Nanobody substitutions against a glutamine amidotransferase

Target, a glutamine amidotransferase from Alphaproteobacteria: MFTLTISDKPIAITNADEEEARELLMSEDFKEDLKYLESEGAPIWDGFATLNVRPATEEEKAEFEGADFDDEEDEDDDEEDGPYIMFLVDVTDPDEADED

Starting nanobody, numbered sequentially along the chain: EVQLVESGGGVVQPGRSLRLSCAASGFSISHYTMHWVRQAPGKGLEWIGNIYPGGRTDYNPSLKSLVTISRDDSTNTLYLQMNSLRAEDTAIYYCAREVSFYTDSGPLDLSFMSWGKGTLVTVSS

Predicted starting complex, target first:
Amino acid sequence: MFTLTISDKPIAITNADEEEARELLMSEDFKEDLKYLESEGAPIWDGFATLNVRPATEEEKAEFEGADFDDEEDEDDDEEDGPYIMFLVDVTDPDEADED
Amino acid sequence: EVQLVESGGGVVQPGRSLRLSCAASGFSISHYTMHWVRQAPGKGLEWIGNIYPGGRTDYNPSLKSLVTISRDDSTNTLYLQMNSLRAEDTAIYYCAREVSFYTDSGPLDLSFMSWGKGTLVTVSS
């Protein structure tokens, strides 16, 4: 498992293989998402802080494995799971048009 | 560098069959849910179907009898077989890679899909 850090803070983890983990976590599409999605009222990435991909720690692996994805309990989904990206921080999508 | 390149489009007569290809590079197509989508002139996007990493397929019910999605993992290529083509099947056909995102609160919407440039199919007599 591999973890993306921003300024050494763990941000996201994936169970993809090393080369695909680096492709996914450092992709321009994902970087656009990091600048768009918010955590604690600000974008997850400011566009300047250092991005790094490293092997996940045992604590980060435990957090990923402790998350219940329930892929075996989806009743009629005959899908096999591909790689996931799980955020290690709280995430808010500001594009939700519903009021609050 | 991730790329999706569709091919196999062109002008075909009604009633004929056509197989489109999507060559992927920079990732293994067997690791992701892959989709086919089309856009007819002046219309919105229409989902055709997908193939899951395990090889299971789902289809748009209105197209299910006319299309088949498959892939060749050894060539990293996705296919769309279309049968009994009609004029309304004229469209640009795209392949796309789905990536799933999660939080501790559950899944996010599909945050992004990598898209190909599309291949034009024109069904005309």
């Amino acid at each position: 498992m591999f973890t993306l850090t921003i300024s050494d803070k763990p941000i996201a983890i994936t169970n993809a293989d090393e080369e695909e983990a680096r492709e996914l976590l450092m992709s321009e599409d994902f970087k656009e998402d990091l600048k768009y999605l918010e955590s604690e009222g600000a974008p997850i990435w400011d566009g300047f802080a250092t991005l790094n991909v490293r092997p996940a720690t045992e604590e980060e692996k435990a957090e990923f494995e402790g998350a219940d994805f329930d892929d075996e309990e989806d009743e009629d989904d005959d899908e096999e799971d591909g790689p996931y990206i799980m955020f290690l921080v709280d995430v808010t999508d500001p594009d939700e048009a519903d009021e609050d | 560098e991730v790329q999706l390149v569709e091919s196999g489009g062109g002008v075909v007569q009604p009633g004929r069959s056509l197989r489109l290809s999507c060559a992927a590079s920079g990732f293994s197509i067997s690791h992701y849910t892959m989709h086919w989508v089309r856009q007819a002139p002046g219309k919105g996007l229409e989902w055709i179907g997908n193939i899951y990493p395990g090889g299971r397929t789902d289809y748009n019910p209105s197209l299910k009898s006319l299309v088949t999605i498959s892939r060749d993992d050894s060539t990293n290529t996705l296919y769309l077989q279309m049968n009994s083509l009609r004029a309304e099947d004229t469209a640009i056909y795209y392949c796309a890679r789905e990536v799933s995102f999660y939080t501790d609160s559950g899944p996010l919407d599909l945050s992004f899909m990598s898209w190909g440039k599309g291949t034009l199919v024109t069904v005309s007599s």

Every structure and outcome here is a computed prediction, not a laboratory measurement.

1. Q: Would R56N, in CDR2, make the binder better? A: Probably not; it looks unchanged. Neither Arg56 nor the shorter, neutral asparagine keeps a lasting hold on the target here, so there may be little to lose. The pose shifts and binder Phe101 gains contact with target Asp33, but the starting design remains the baseline.

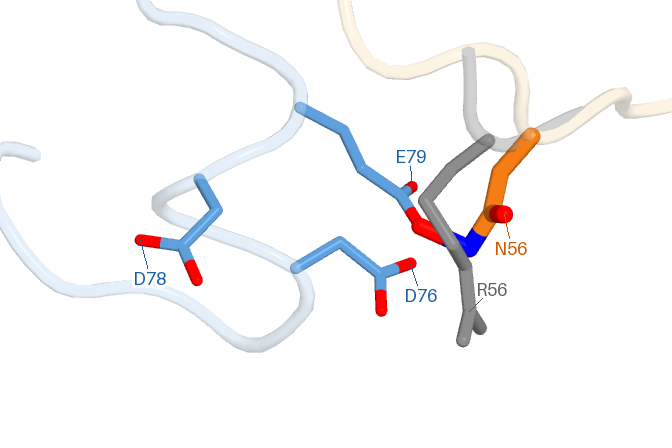
R56N near target Asp76, Asp78 and Glu79, with the old side chain gray, the new one orange and target residues blue. Only one of the repeated predictions is pictured each time, with dashes for its possible hydrogen bonds; only those that persist from model to model count as bonds in the text.

2. Q: Does Y102K, in CDR3, leave binding better or worse than the baseline? A: Far worse, by prediction. Tyr102 rests against target Phe69, Tyr84 and Met86 while its backbone hydrogen-bonds to that of Ile85 and Phe87. With lysine, the binder cannot be placed reliably. A flexible, charged chain probably substitutes poorly for a ring on this hydrophobic patch.

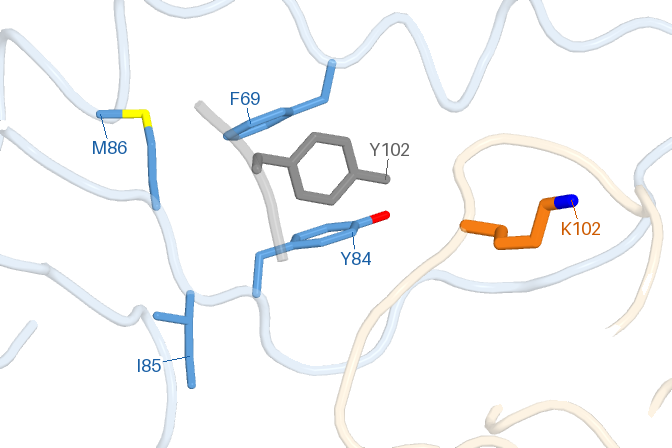
Y102K laid onto the baseline's pose, with target Phe69, Tyr84, Ile85 and Met86.

3. Q: If the binder carried F101Y, in CDR3, would its binding get stronger? A: Yes, it is predicted to get much stronger. The ring keeps its contacts with target Phe30, Ile85 and Phe87, and tyrosine adds a hydrogen bond to Asp33. Its hydroxyl seems well suited to a hydrophobic site bordered by a carboxylate. The pose also shifts, bringing binder Val99 against target Tyr84 and Ile85. F101Y joins the baseline.

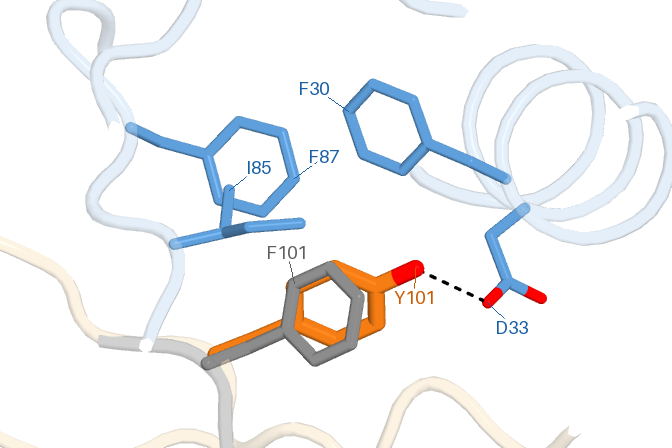
F101Y with target Phe30, Asp33, Ile85 and Phe87.

4. Q: Would L108V, in CDR3, improve the binder? A: Probably not; it looks worse. Leu108 makes hydrophobic contact with target Phe87 and Val91, whereas valine finds no consistent partner. Being a carbon shorter, it likely cannot span the gap.

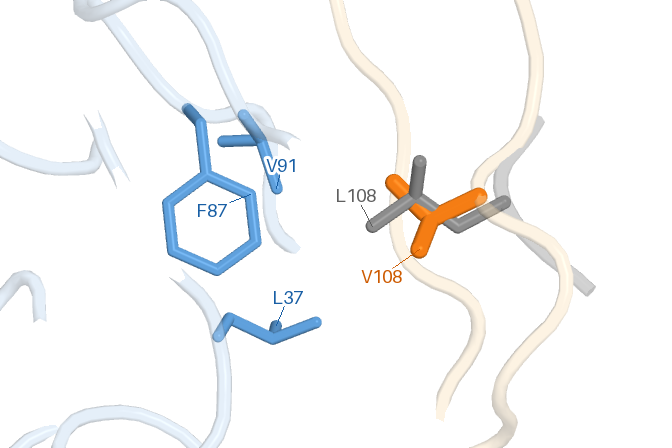
L108V with target Leu37, Phe87 and Val91.

5. Q: Is binding better or worse with L110H, in CDR3? A: Better, in the prediction. Like leucine, histidine lies against target Asp33, Tyr36 and Leu37, but it also hydrogen-bonds to Asp33. Adding a polar bond without giving up packing plausibly explains the gain. The baseline now carries F101Y+L110H.

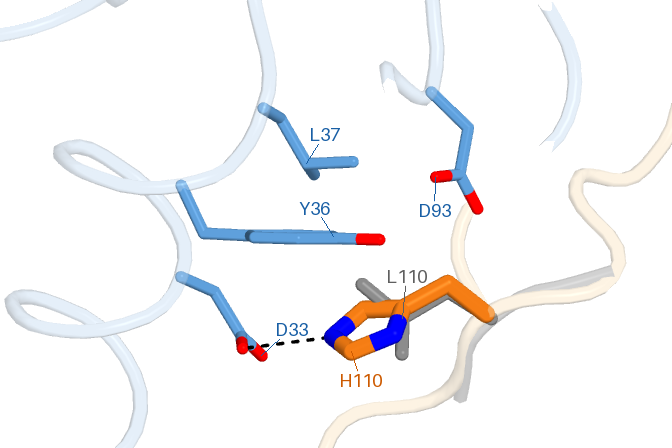
L110H with target Asp33, Tyr36, Leu37 and Asp93.

6. Q: If the binder carried Y101G, would it bind more strongly? A: No, predicted binding weakens sharply. Glycine has no side chain to fill the site formed by target Phe30, Ile85 and Phe87 or to reach Asp33. It only grazes Ile85, Met86 and Phe87, and the binder adopts a different pose, suggesting that Tyr101 acts as an anchor.

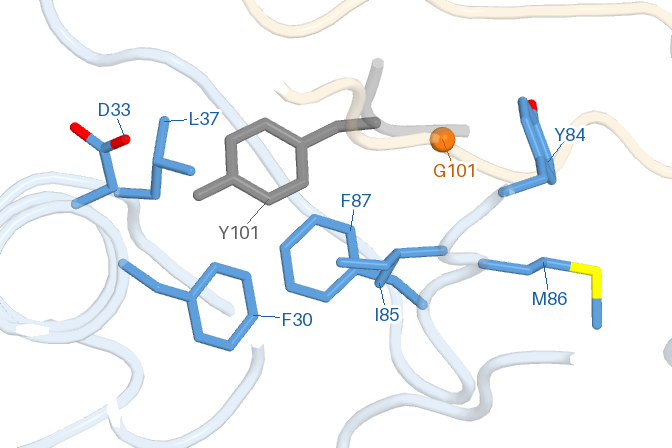
Y101G with target Phe30, Asp33, Ile85, Met86 and Phe87.

7. Q: Would H110G make the binder better? A: Probably not; this design looks worse. Removing the histidine ring gives up the hydrogen bond to target Asp33 and the packing against Tyr36 and Leu37. Binder Leu108 also leaves target Phe87. A new hydrogen bond from binder Ser114 to target Asp29 apparently does not compensate.

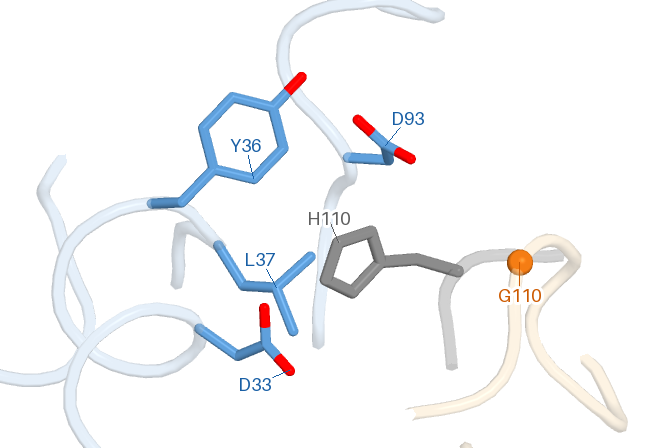
H110G with target Asp33, Tyr36, Leu37 and Asp93.

8. Q: Does Y32L, in CDR1, leave binding better or worse than the baseline? A: Far worse, as modelled. Tyr32 hydrogen-bonds to target Glu20 and touches Leu24 and Pro83, while leucine reaches only Gly82 and Pro83. Binder Ser28 and His31 lose their hydrogen bonds to Glu20 too, so the tyrosine may hold the surrounding loop against this acidic residue.

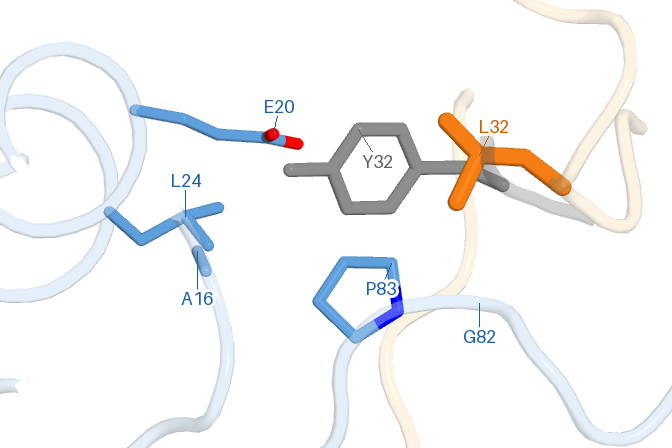
Y32L with target Glu20, Leu24, Gly82 and Pro83.

9. Q: With Y101I, would binding get stronger? A: No, it is expected to weaken greatly. Isoleucine is hydrophobic but has neither a flat ring nor a hydroxyl for target Asp33. The binder sits differently, with Ile101 against target Phe69 and Met86 instead of Phe30, Ile85 and Phe87. Hydrophobicity alone seems insufficient here.

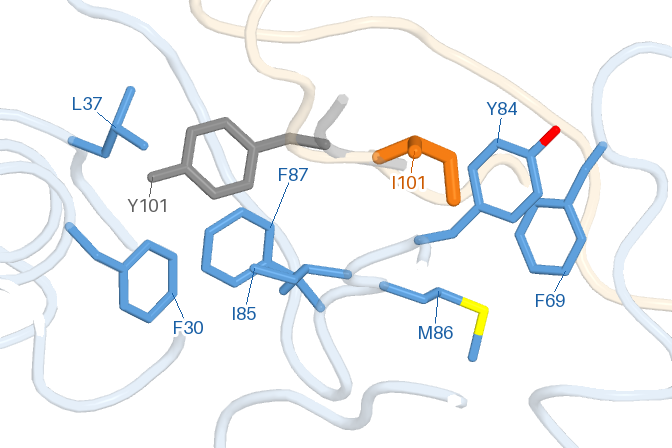
Y101I with target Phe30, Phe69, Ile85, Met86 and Phe87.

10. Q: Would L108F make a better binder? A: Probably not; it looks worse. Phenylalanine meets target Leu37, Val91 and Asp93 but gives up leucine's contact with Phe87, and binder Thr103 comes away from target Val91. Together with L108V, this suggests a position sensitive to size and shape, where leucine fits better than a smaller or bulkier group.

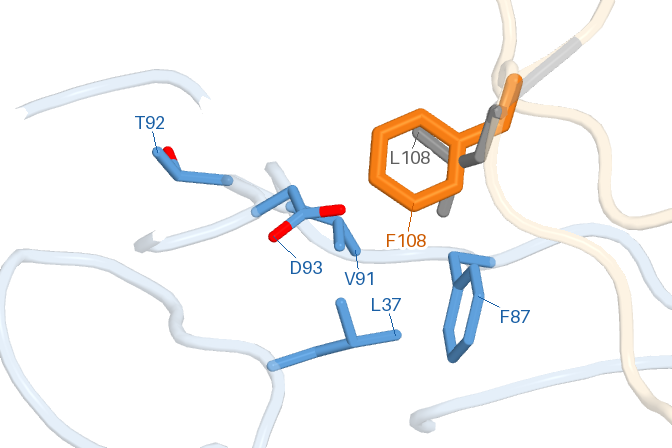
L108F with target Leu37, Phe87, Val91 and Asp93.

11. Q: Is binding better or worse with G54R, in CDR2? A: Neither; predicted binding is about equal. Gly54 only brushes target Glu79 and Glu80, whereas arginine lies along Asp78 and Glu80 and forms a salt bridge with the latter. The charges match, but the cost of shedding water and ordering a long side chain may cancel the benefit. The baseline keeps glycine.

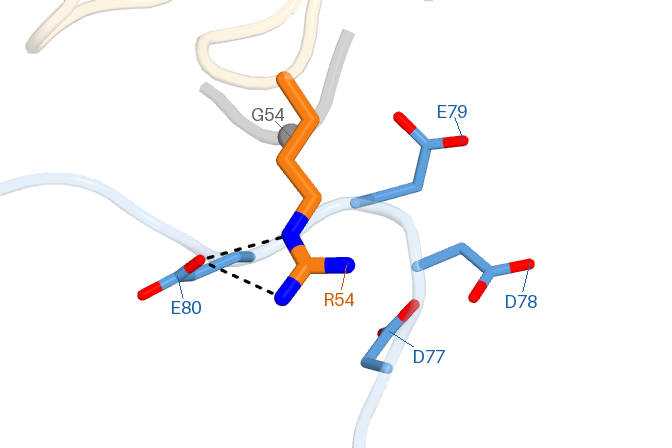
G54R with target Asp77, Asp78, Glu79 and Glu80.

12. Q: If the binder carried H31Y, in CDR1, would its binding get stronger? A: No, it is predicted to weaken instead. His31 hydrogen-bonds to target Glu20, and the larger tyrosine trades that bond for contact with target Pro83. The polar interaction appears to be worth more than the new packing.

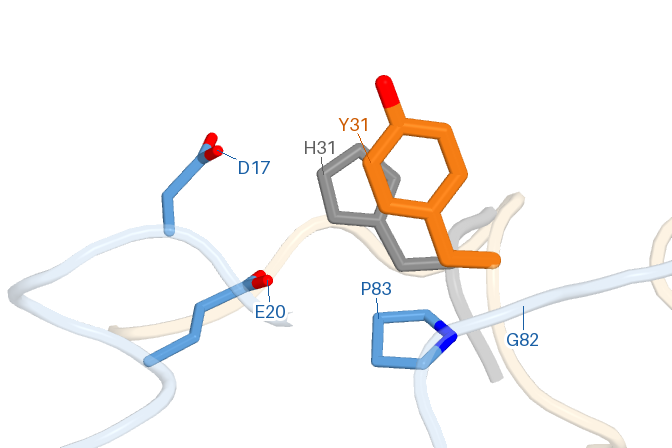
H31Y with target Asp17, Glu20, Gly82 and Pro83.

13. Q: Would F27I, in CDR1, improve the binder? A: Probably not; it looks much the same. Phe27 leans on target Glu20, while isoleucine merely skims Glu20 and Glu23. A nonpolar ring against glutamate probably contributes little, unlike the neighbouring hydrogen bonds. The baseline keeps phenylalanine.

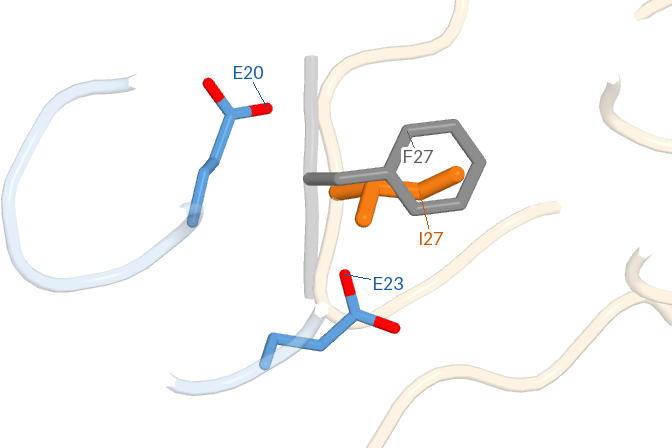
F27I with target Glu20 and Glu23.

14. Q: Does S111G, in CDR3, leave binding better or worse than the baseline? A: Worse, by prediction. Both residues make only glancing contact with target Asp33, so their own contacts do not explain the result. Elsewhere, binder Val99 trades target Tyr84 for Leu24, and binder Thr103 and Phe112 lose target Val91 and Leu24, respectively. Glycine's flexibility may unsettle the loop.

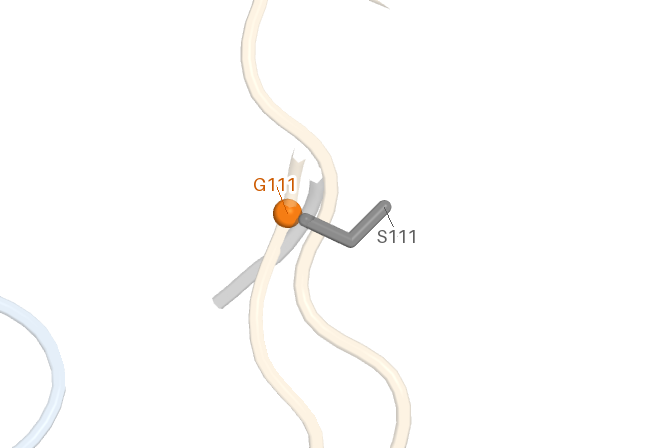
S111G, with no target residue near enough to draw.

15. Q: If the binder carried Y101L, would it bind more strongly? A: No, modelled binding is much weaker. As with isoleucine, the pose changes, the hydrogen bond to target Asp33 disappears, and the side chain ends up against target Phe69 and Met86. Of the residues tried here, only the aromatic ones sit against target Phe30, suggesting that the ring seats the loop and the hydroxyl secures it.

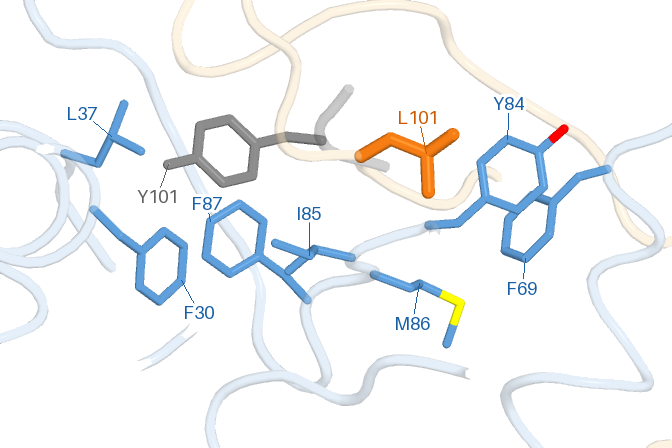
Y101L with target Phe30, Phe69, Ile85, Met86 and Phe87.

16. Q: Would F112M, in CDR3, make the binder better? A: Probably, yes. Phe112 contacts target Leu24, Asp29, Phe30 and Ile85, and methionine keeps only Asp29 and Phe30. However, binder Val99 moves from target Tyr84 to Leu24, binder Leu108 reaches target Val91, and binder Ser114 hydrogen-bonds to target Asp29. The slimmer, more pliable side chain may let the rest of the loop settle. F112M is kept.

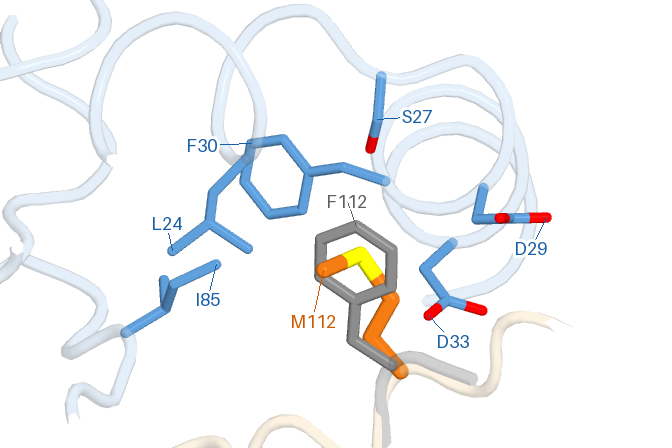
F112M with target Leu24, Asp29, Phe30 and Ile85.

The best design overall carries F101Y+L110H+F112M and is predicted to bind far better than the starting nanobody.

Final sequence: EVQLVESGGGVVQPGRSLRLSCAASGFSISHYTMHWVRQAPGKGLEWIGNIYPGGRTDYNPSLKSLVTISRDDSTNTLYLQMNSLRAEDTAIYYCAREVSYYTDSGPLDHSMMSWGKGTLVTVSS

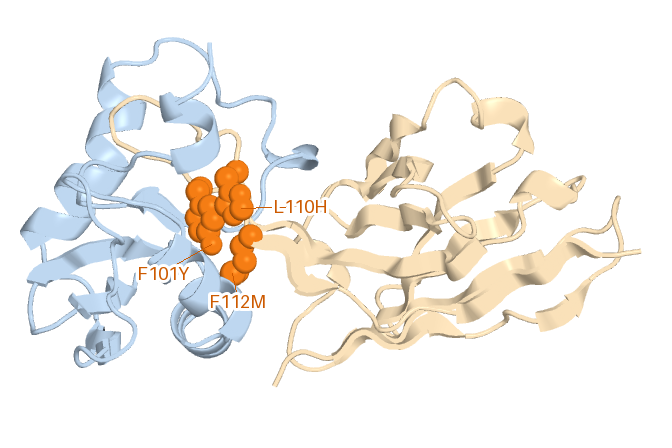
The final complex, with the target pale blue, the binder pale orange and the side chains of F101Y+L110H+F112M as orange spheres.

Against this target, the predictions favor a CDR3 that pairs backbone to backbone with the strand running from Ile85 to Phe87, as binder Ser100 and Tyr102 do. Binder position 101 does best with tyrosine, whose ring meets target Phe30, Ile85 and Phe87 while its hydroxyl reaches Asp33. The ring of binder Tyr102 covers target Tyr84 and Met86. Further along the loop, the preferred residues are a medium-sized hydrophobic leucine at 108, a histidine at 110 that both packs and hydrogen-bonds to target Asp33, and a flexible methionine at 112.

In CDR1, the predictions favor keeping His31 and Tyr32 as hydrogen-bond partners for target Glu20. Binder Arg97 forms a salt bridge with nearby target Glu23, though no design tests its worth. Binder positions 27, 54 and 56 look indifferent to the substitutions tried, even one that adds a salt bridge to the target's acidic loop.

The predictions argue against aliphatic side chains at binder position 101, lysine at 102, a smaller or bulkier residue at 108, glycine at 101, 110 or 111, and CDR1 substitutions that give up hydrogen bonds to target Glu20.